# Designing a minibinder against a CheY-like receiver domain

The target was the chemotaxis protein CheY, or a CheY-like receiver domain, from Chitinophaga.

Target sequence: MRSPKIQIILADDDQDDCLLIEDALTELPLDFQLMIVHDGDSLINRLHALHDSELPDVLYLDLNMPRKGGLECLHEIKASDKLKSLPVVICSTSMEEEIADTVYKQGACFYIKKPTDFTHLKEVLHLSINYIRNHAWERPLRENFVLTGDFNKSII

Starting binder: GEEVKEIADKVLELIREIIEDIKEGKFGPNLYYNIALLDMFLFILGELIEKYPNDPEVKKLEAEVAEAVEELLEEIEKAKNQ

Predicted starting complex, target first:
């Protein structure tokens, strides 16, 4: 029996980042379908329009989108009875501990500090998808929450 | 060579940790995080090994990792039958 195709939504207004993430996903040993939205309002409207059986397996949510940002989207998703079980991975070009703590408390599964290295980008996507595919009902511990892509130095 | 050893050592340590958690019945998020991390490192290691097709140390490391993976699979199967 073949593994089911992973349904992914990426919410990010930066076209270059979206292309790079799509390229990284195609190099991983997974079968996936990717839907890209470019702003928070479009994301929220799309999620509410989908039937429960059509919801994605994972949402990659950029923090810095115009008009409605990722923090507001995360809050709305986790406040919705329909959407609150959706695994959400926060993506940002920076990592601030206070922001990471906030999104963790709000129910995000991972916080990716967007790597500048394509190999590290593949690593954070590989890890987060595999965790969520196999254990979506329980988030990682806070100590494993932030992903930066340099795992050679992060094993304890 | 040396980069293969670094990743192989991480893989071996991670496998030991996963087996210990399985044997102790610790099936929480840390176990699943480590399994996801192991899968990632095995993918990396597979690509690195191809760069050194005739290095006897790399072949030795590959065999050590393969044996450890087999042990892990046996422990997973035991846990599924419990």

None of these binders was made or assayed; all structures and effects on binding were computed.

## K10P/Y33R/M40Q

In the starting binder, the first parent sequence, K10 contacted target N152 and I155. Y33 lay against target F110, L127, Y131 and N144, and M40 against target E123, H126 and F151. The mutant was predicted to bind much more weakly and could not be placed reliably. Proline may have disrupted helix 1, while the polar replacements in helix 2 probably suited the hydrophobic surface poorly.

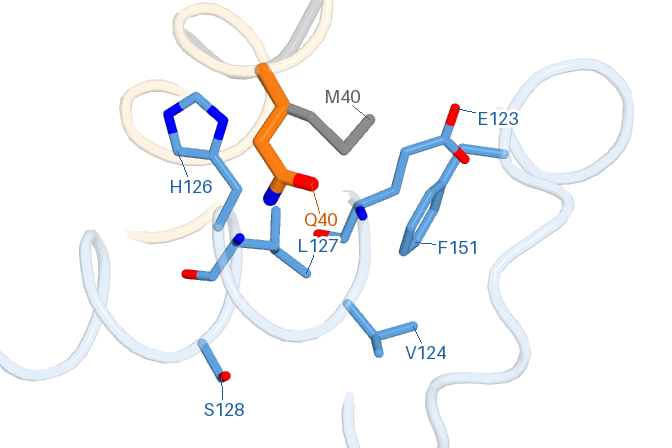
M40Q overlaid on the parent's pose, with the old side chain gray, the new one orange, and target residues including E123, H126, L127 and F151 blue. Here and below, any dashes link polar atoms that lie close in one sampled model; a bond that most other predictions lack is treated as absent in the text.

## E6S/I7L/N30Q

In helix 1, E6 and I7 grazed target N152; in helix 2, N30 hydrogen-bonded to target N144. The replacements were predicted to improve binding and entered the parent sequence. Q30 kept the bond, and S6 and L7 made no steady contact, so the contacts did not explain the gain.

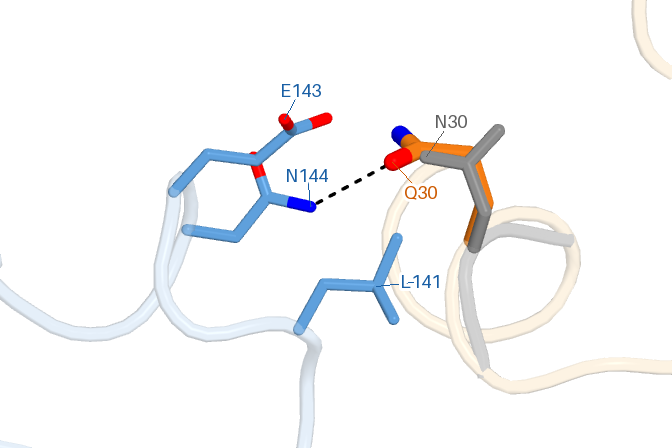
N30Q beside target L141, E143 and N144.

## Q30T/Y32N/Y33N

Q30 hydrogen-bonded to target N144, Y32 rested against target Y131 and H135, and Y33 covered the patch around target F110. This mutant was expected to reduce affinity greatly. No reliable pose emerged, but small asparagines probably could not cover the surface that the tyrosine rings had buried.

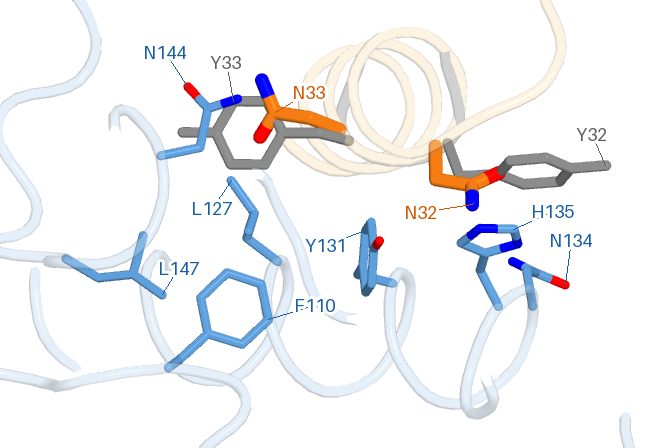
Y32N/Y33N overlaid on the parent's pose near target F110, L127, Y131 and H135.

## L14F/A36W/D39L

L14 had no steady contact, A36 sat against target N130 and Y131, and D39 hydrogen-bonded to target H126 and N130. The combination was predicted to be very harmful, and its bound position was uncertain. Tryptophan may have been too large for alanine's space, although its effect was not isolated.

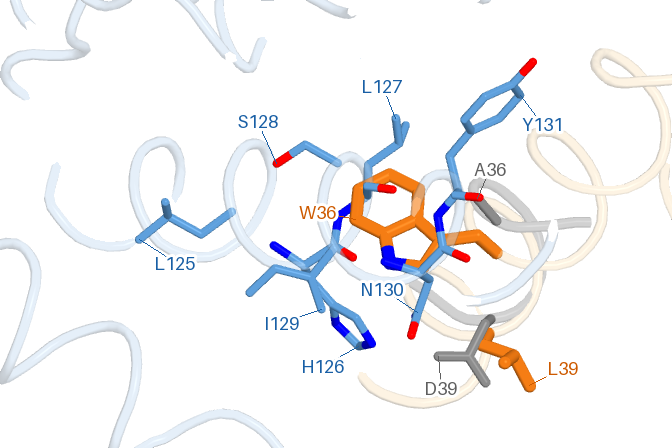
A36W/D39L overlaid on the parent's pose near target H126, L127, N130 and Y131.

## Q30L/F41I/F43I

Along helix 2, Q30 bonded to target N144, F41 touched target F151, and F43 met target P29 and H126. The mutant was predicted to bind more weakly. L30 could not keep the hydrogen bond, I41 touched target I155 instead, and I43 retained only target P29. Branched isoleucines were probably poor substitutes for flat rings.

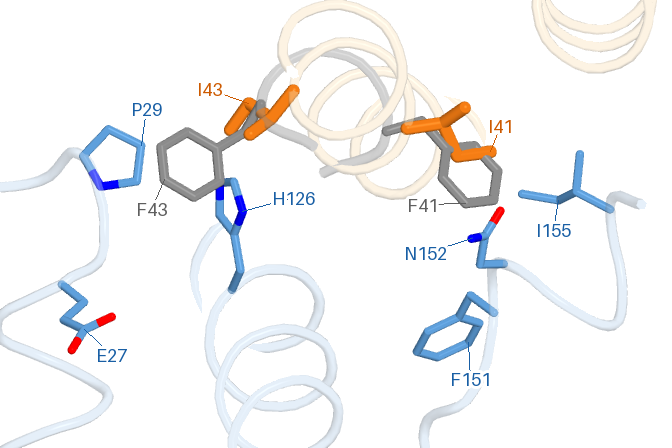
F41I/F43I with target P29, H126, F151 and I155.

## D39E

D39, in helix 2, hydrogen-bonded to target H126 and N130. Lengthening it by a methylene group was expected to enhance affinity, and E39 joined the parent sequence. Glutamate gave up those bonds and lay against target N130, which now hydrogen-bonded to the backbone of binder A36. The benefit may have come from better seating of the helix.

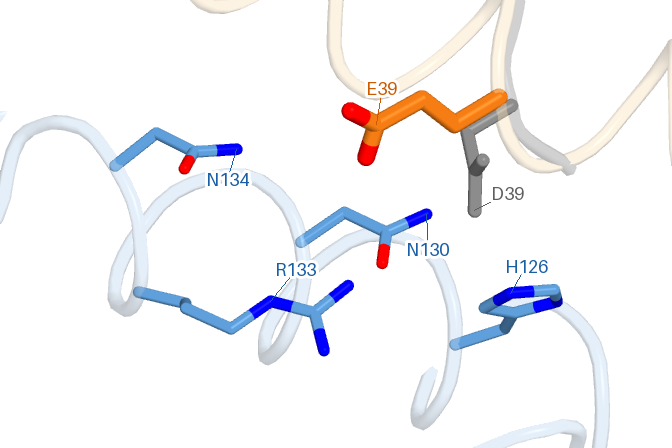
D39E with target H126, N130, R133 and N134.

## Y33F/E39N/F43I

Y33 occupied the patch around target F110, E39 touched target N130, and F43 met target P29 and H126. These replacements were predicted to impair binding severely. F33 kept its neighbours and added target L147, and N39 hydrogen-bonded to target N130. However, binder I43 and M40 lacked contact with target H126, and the A36 backbone bond vanished. Those losses apparently outweighed the gains.

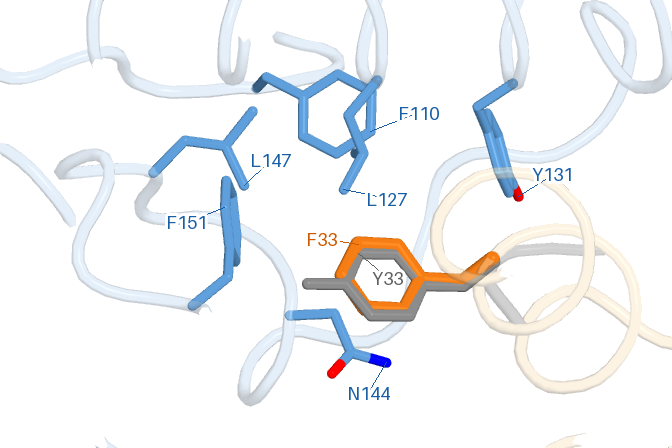
Y33F among target F110, L127, Y131, N144 and L147.

## M40A/F41M/I44S

M40 contacted target E123, H126 and F151; F41 touched target F151 and N152; and I44 met target E123. The mutant was predicted to bind more tightly and became the parent sequence.

A40 fitted against target H126, L127 and F151, M41 kept target F151, and S44 hydrogen-bonded to target E123. In helix 1, S6 and the L7 backbone now bonded to target N152, while the L7 side chain reached target F151. Trimming helix 2 may have let both helices engage the target together.

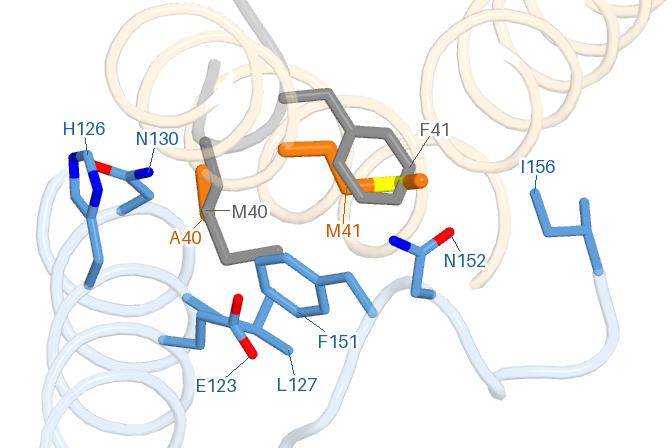
M40A/F41M with target E123, H126, L127 and F151.

## L7K/L37G/E39D

L7 contacted target F151 and N152, L37 lay against target L127 and F151, and E39 now only brushed the target. The prediction was for weaker binding. K7 formed a salt bridge with target E123, but G37 and D39 made little contact, and the S6 and A36 hydrogen bonds disappeared. The charge pair probably could not compensate for these bonds and the lost hydrophobic packing.

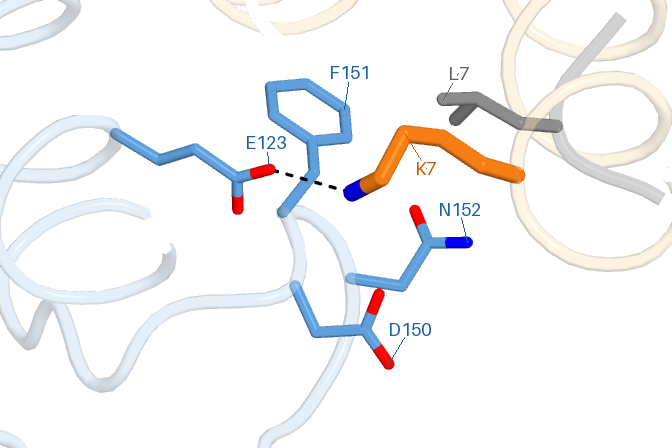
L7K near target E123, F151 and N152.

## F43L

The ring of F43 rested against target L28, P29 and H126. Its replacement was predicted to be very harmful. Leucine kept target P29 and H126 but lost L28, and target N130 bonded to binder E39 instead of the A36 backbone. Hydrophobicity alone seemed insufficient here; the site probably needed the ring's reach and flat face.

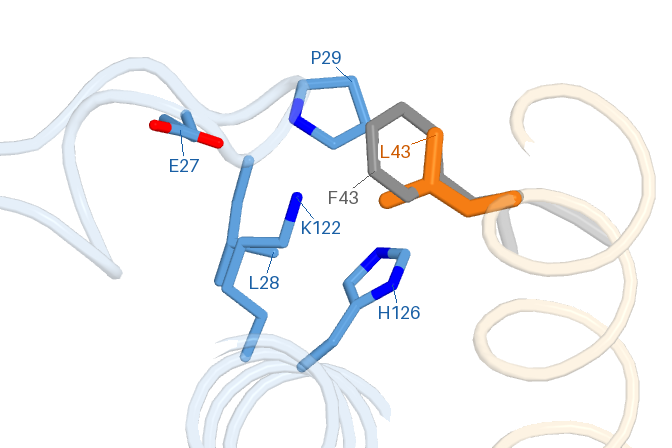
F43L beside target L28, P29 and H126.

## Q30R

Q30, near the start of helix 2, hydrogen-bonded to target N144. Arginine was predicted to be harmless, though it offered no clear gain and was not retained. R30 lost the bond and only grazed target L141, suggesting that the bond contributed little.

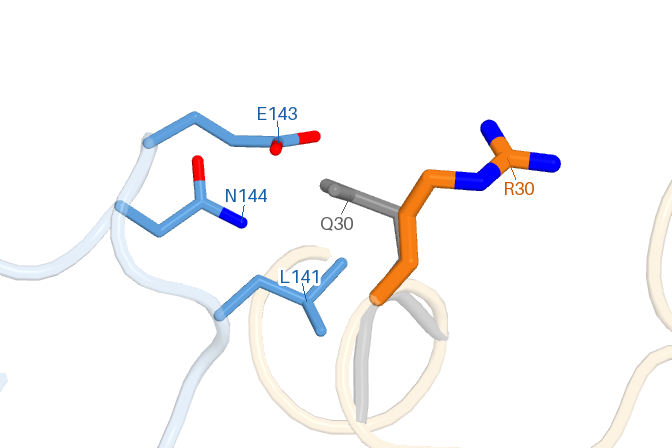
Q30R near target L141, E143 and N144.

## G1L/E17I/Y32G

The terminal G1 had no steady contact, E17 brushed target I156, and Y32 lay against target Y131 and H135. Predicted binding was essentially unchanged, and the parent sequence stayed. L1 remained uninvolved, I17 and M41 rested against target I156, and the G32 backbone hydrogen-bonded to target H135. Either the ring was dispensable or new contacts offset its loss.

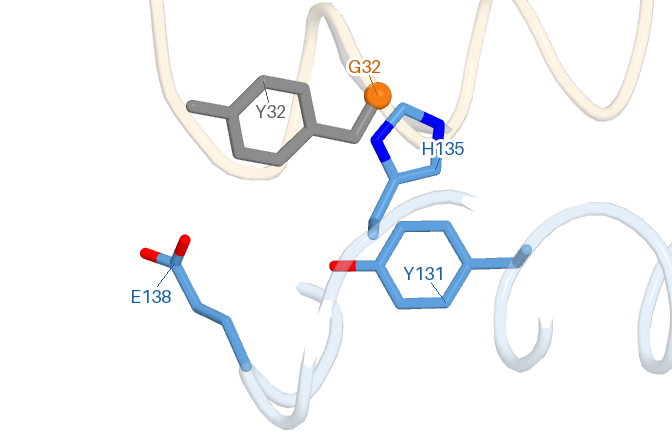
Y32G with target Y131, H135 and E138.

## Y32E/E39A/F43V

Y32 touched target Y131 and H135, E39 made only glancing contacts, and F43 met target L28, P29 and H126. Affinity was expected to fall sharply. E32 lost target H135, A39 remained marginal, and V43 missed target L28. Given the result for F43L, removing that ring was a likely contributor.

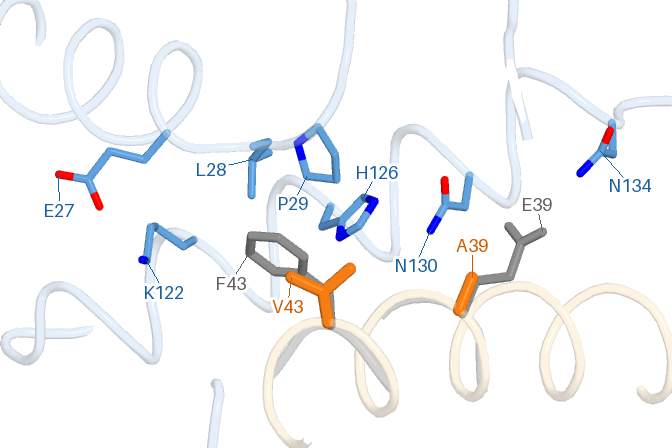
E39A/F43V with target L28, P29, H126 and N130.

## E3G/L7I/A36V

The E3 and L7 backbones bonded to target N152, L7 also touched target F151, and A36 sat against target N130 and Y131. The mutant was predicted to bind far more weakly. G3 and I7 made no steady contact. V36 reached target L127 but lost its backbone bond, while A40 lost target L127 and F151. Valine may have wedged helix 2 away as helix 1 loosened.

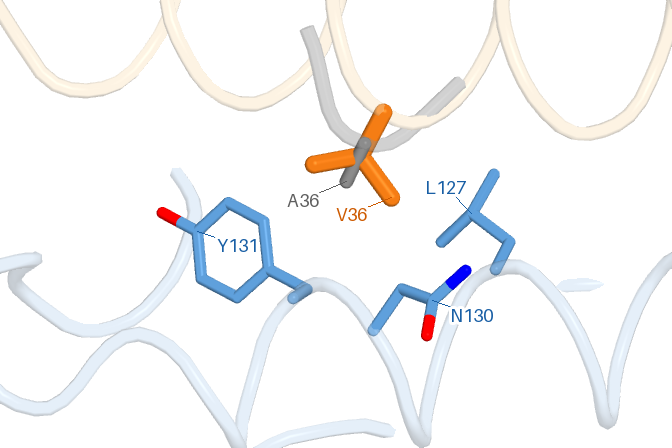
A36V against target L127, N130 and Y131.

## L14E

In this parent sequence, L14 of helix 1 touched target I156. The replacement was predicted to impair binding. E14 made no steady contact, and binder L7 lost target F151 and N152. A carboxylate probably suited the nonpolar neighbour poorly, with effects spreading along the helix.

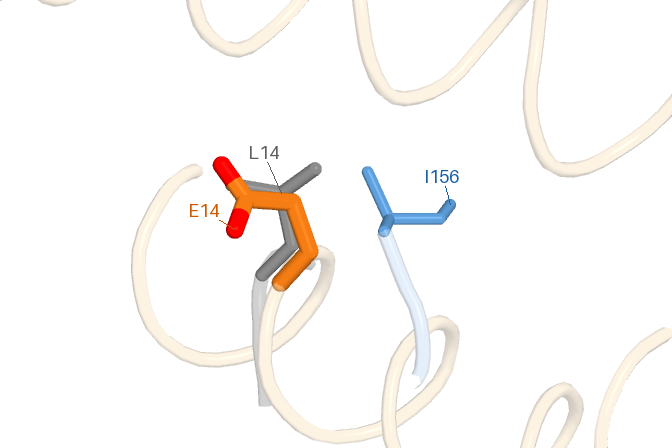
L14E near target I156.

## L14I/G28R/M41L

L14 touched target I156, the loop residue G28 grazed target E138, and M41 met target F151. Together the replacements were expected to reduce affinity. L41 added target E123, but I14 and R28 had no steady partners, and S6 and L7 lost their hold on target N152. Side-chain shape may have mattered even where hydrophobicity was conserved.

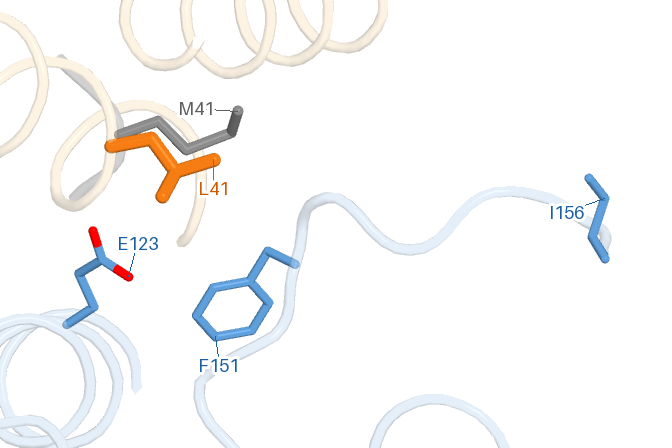
M41L with target E123, F151 and I156.

## A40V

The methyl group of A40 fitted against target H126, L127 and F151. Valine was predicted to be harmful. It traded target F151 for E123, while binder S6 and L7 lost their contacts with target N152 and L7 lost target F151. This resembled the earlier arrangement with methionine, suggesting that bulk here kept helix 1 from engaging fully.

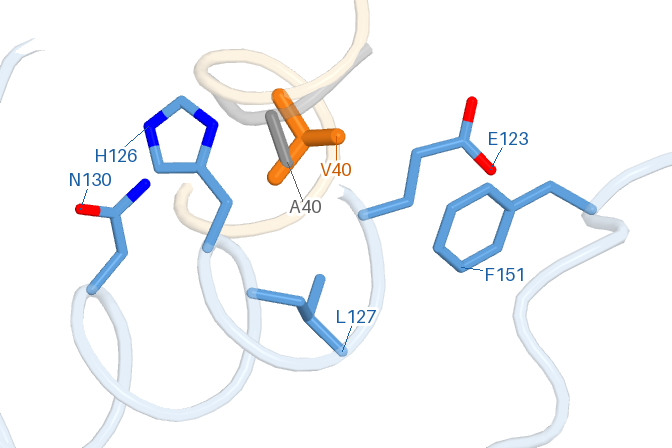
A40V among target E123, H126, L127 and F151.

## E13R/E39D/M41K

E13 brushed target I156, E39 skimmed target H126, N130 and N134, and M41 lay against target F151. This mutant was predicted to bind more weakly. R13 grazed target I155, D39 hydrogen-bonded to target N130, and K41 added a salt bridge to target E123. These gains apparently failed to offset the loss of the S6 and L7 contacts.

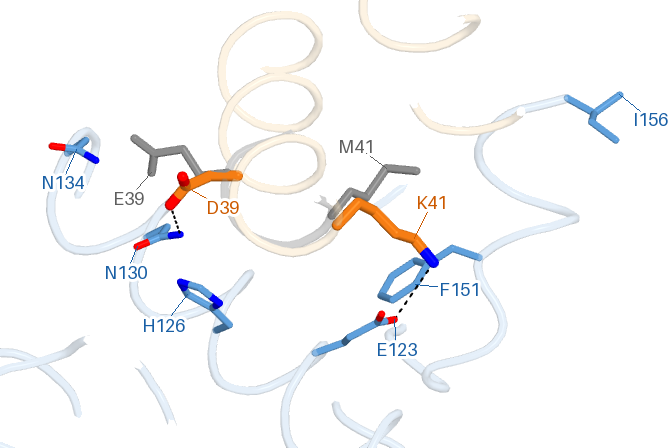
E39D/M41K with target E123, H126, N130 and F151.

## K10P/E39L/L48F

K10 rested against target N152 and I156, whereas E39 and L48 made only slight contact. The replacements were predicted to impair binding. P10 merely grazed target N152 and K153, L39 met target N130, and F48 had no steady partner. The S6 and L7 contacts disappeared, perhaps because proline, lacking a backbone amide hydrogen, distorted helix 1.

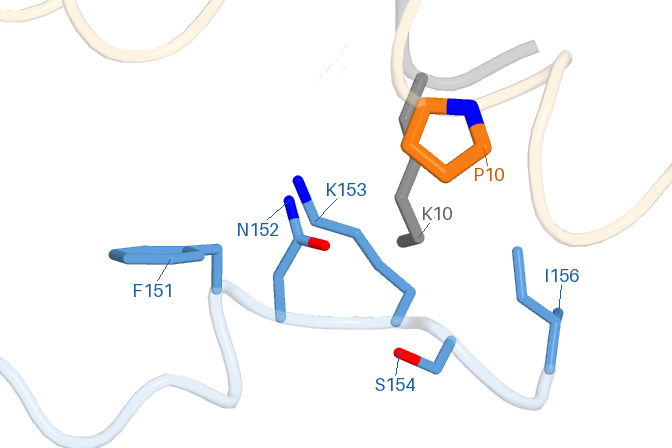
K10P near target N152, K153 and I156.

## E6S/I7L/N30Q/D39E/M40A/F41M/I44S

The best design carried these replacements and was predicted to bind much more tightly than the starting binder, with a confidently modelled interface.

Final sequence: GEEVKSLADKVLELIREIIEDIKEGKFGPQLYYNIALLEAMLFSLGELIEKYPNDPEVKKLEAEVAEAVEELLEEIEKAKNQ

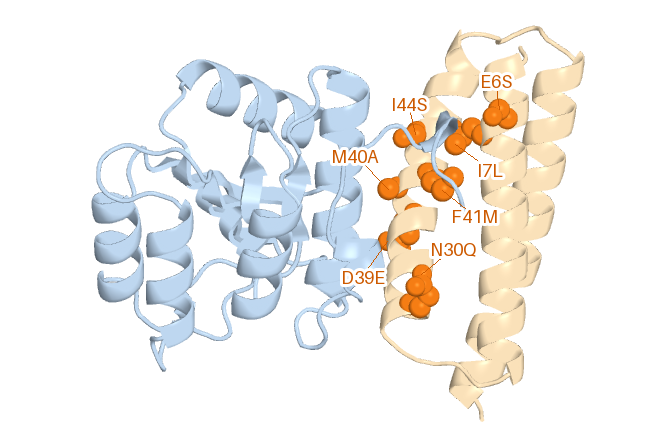
The final complex, with the target pale blue, the binder pale orange and side chains that differ from the start as orange spheres.

## What the target wants from a binder

The predictions favored a helix 2 that combined large nonpolar groups with small ones. Binder F43 reached target L28, P29 and H126, and even leucine was a poor substitute. Y33 covered target F110, L127 and Y131, while L37 and M41 met target F151, although these binder positions were changed only in combinations. Alanine was favored at 40 and, on less direct evidence, at 36.

On helix 1, the predictions favored leucines at 7 and 14, facing target F151 and I156, with S6 and the nearby backbone bonding to target N152. Elsewhere, glutamate was preferred to aspartate at 39, S44 bonded to target E123, and the unvaried E47 formed a salt bridge with target K122. Binder positions 30 and 32 appeared more tolerant.

The predictions argued against removing the ring at 43, enlarging 36 or 40, and placing glutamate at 14 or proline at 10. They also disfavored gaining a salt bridge to target E123 at the expense of helix 1's contacts with target F151 and N152.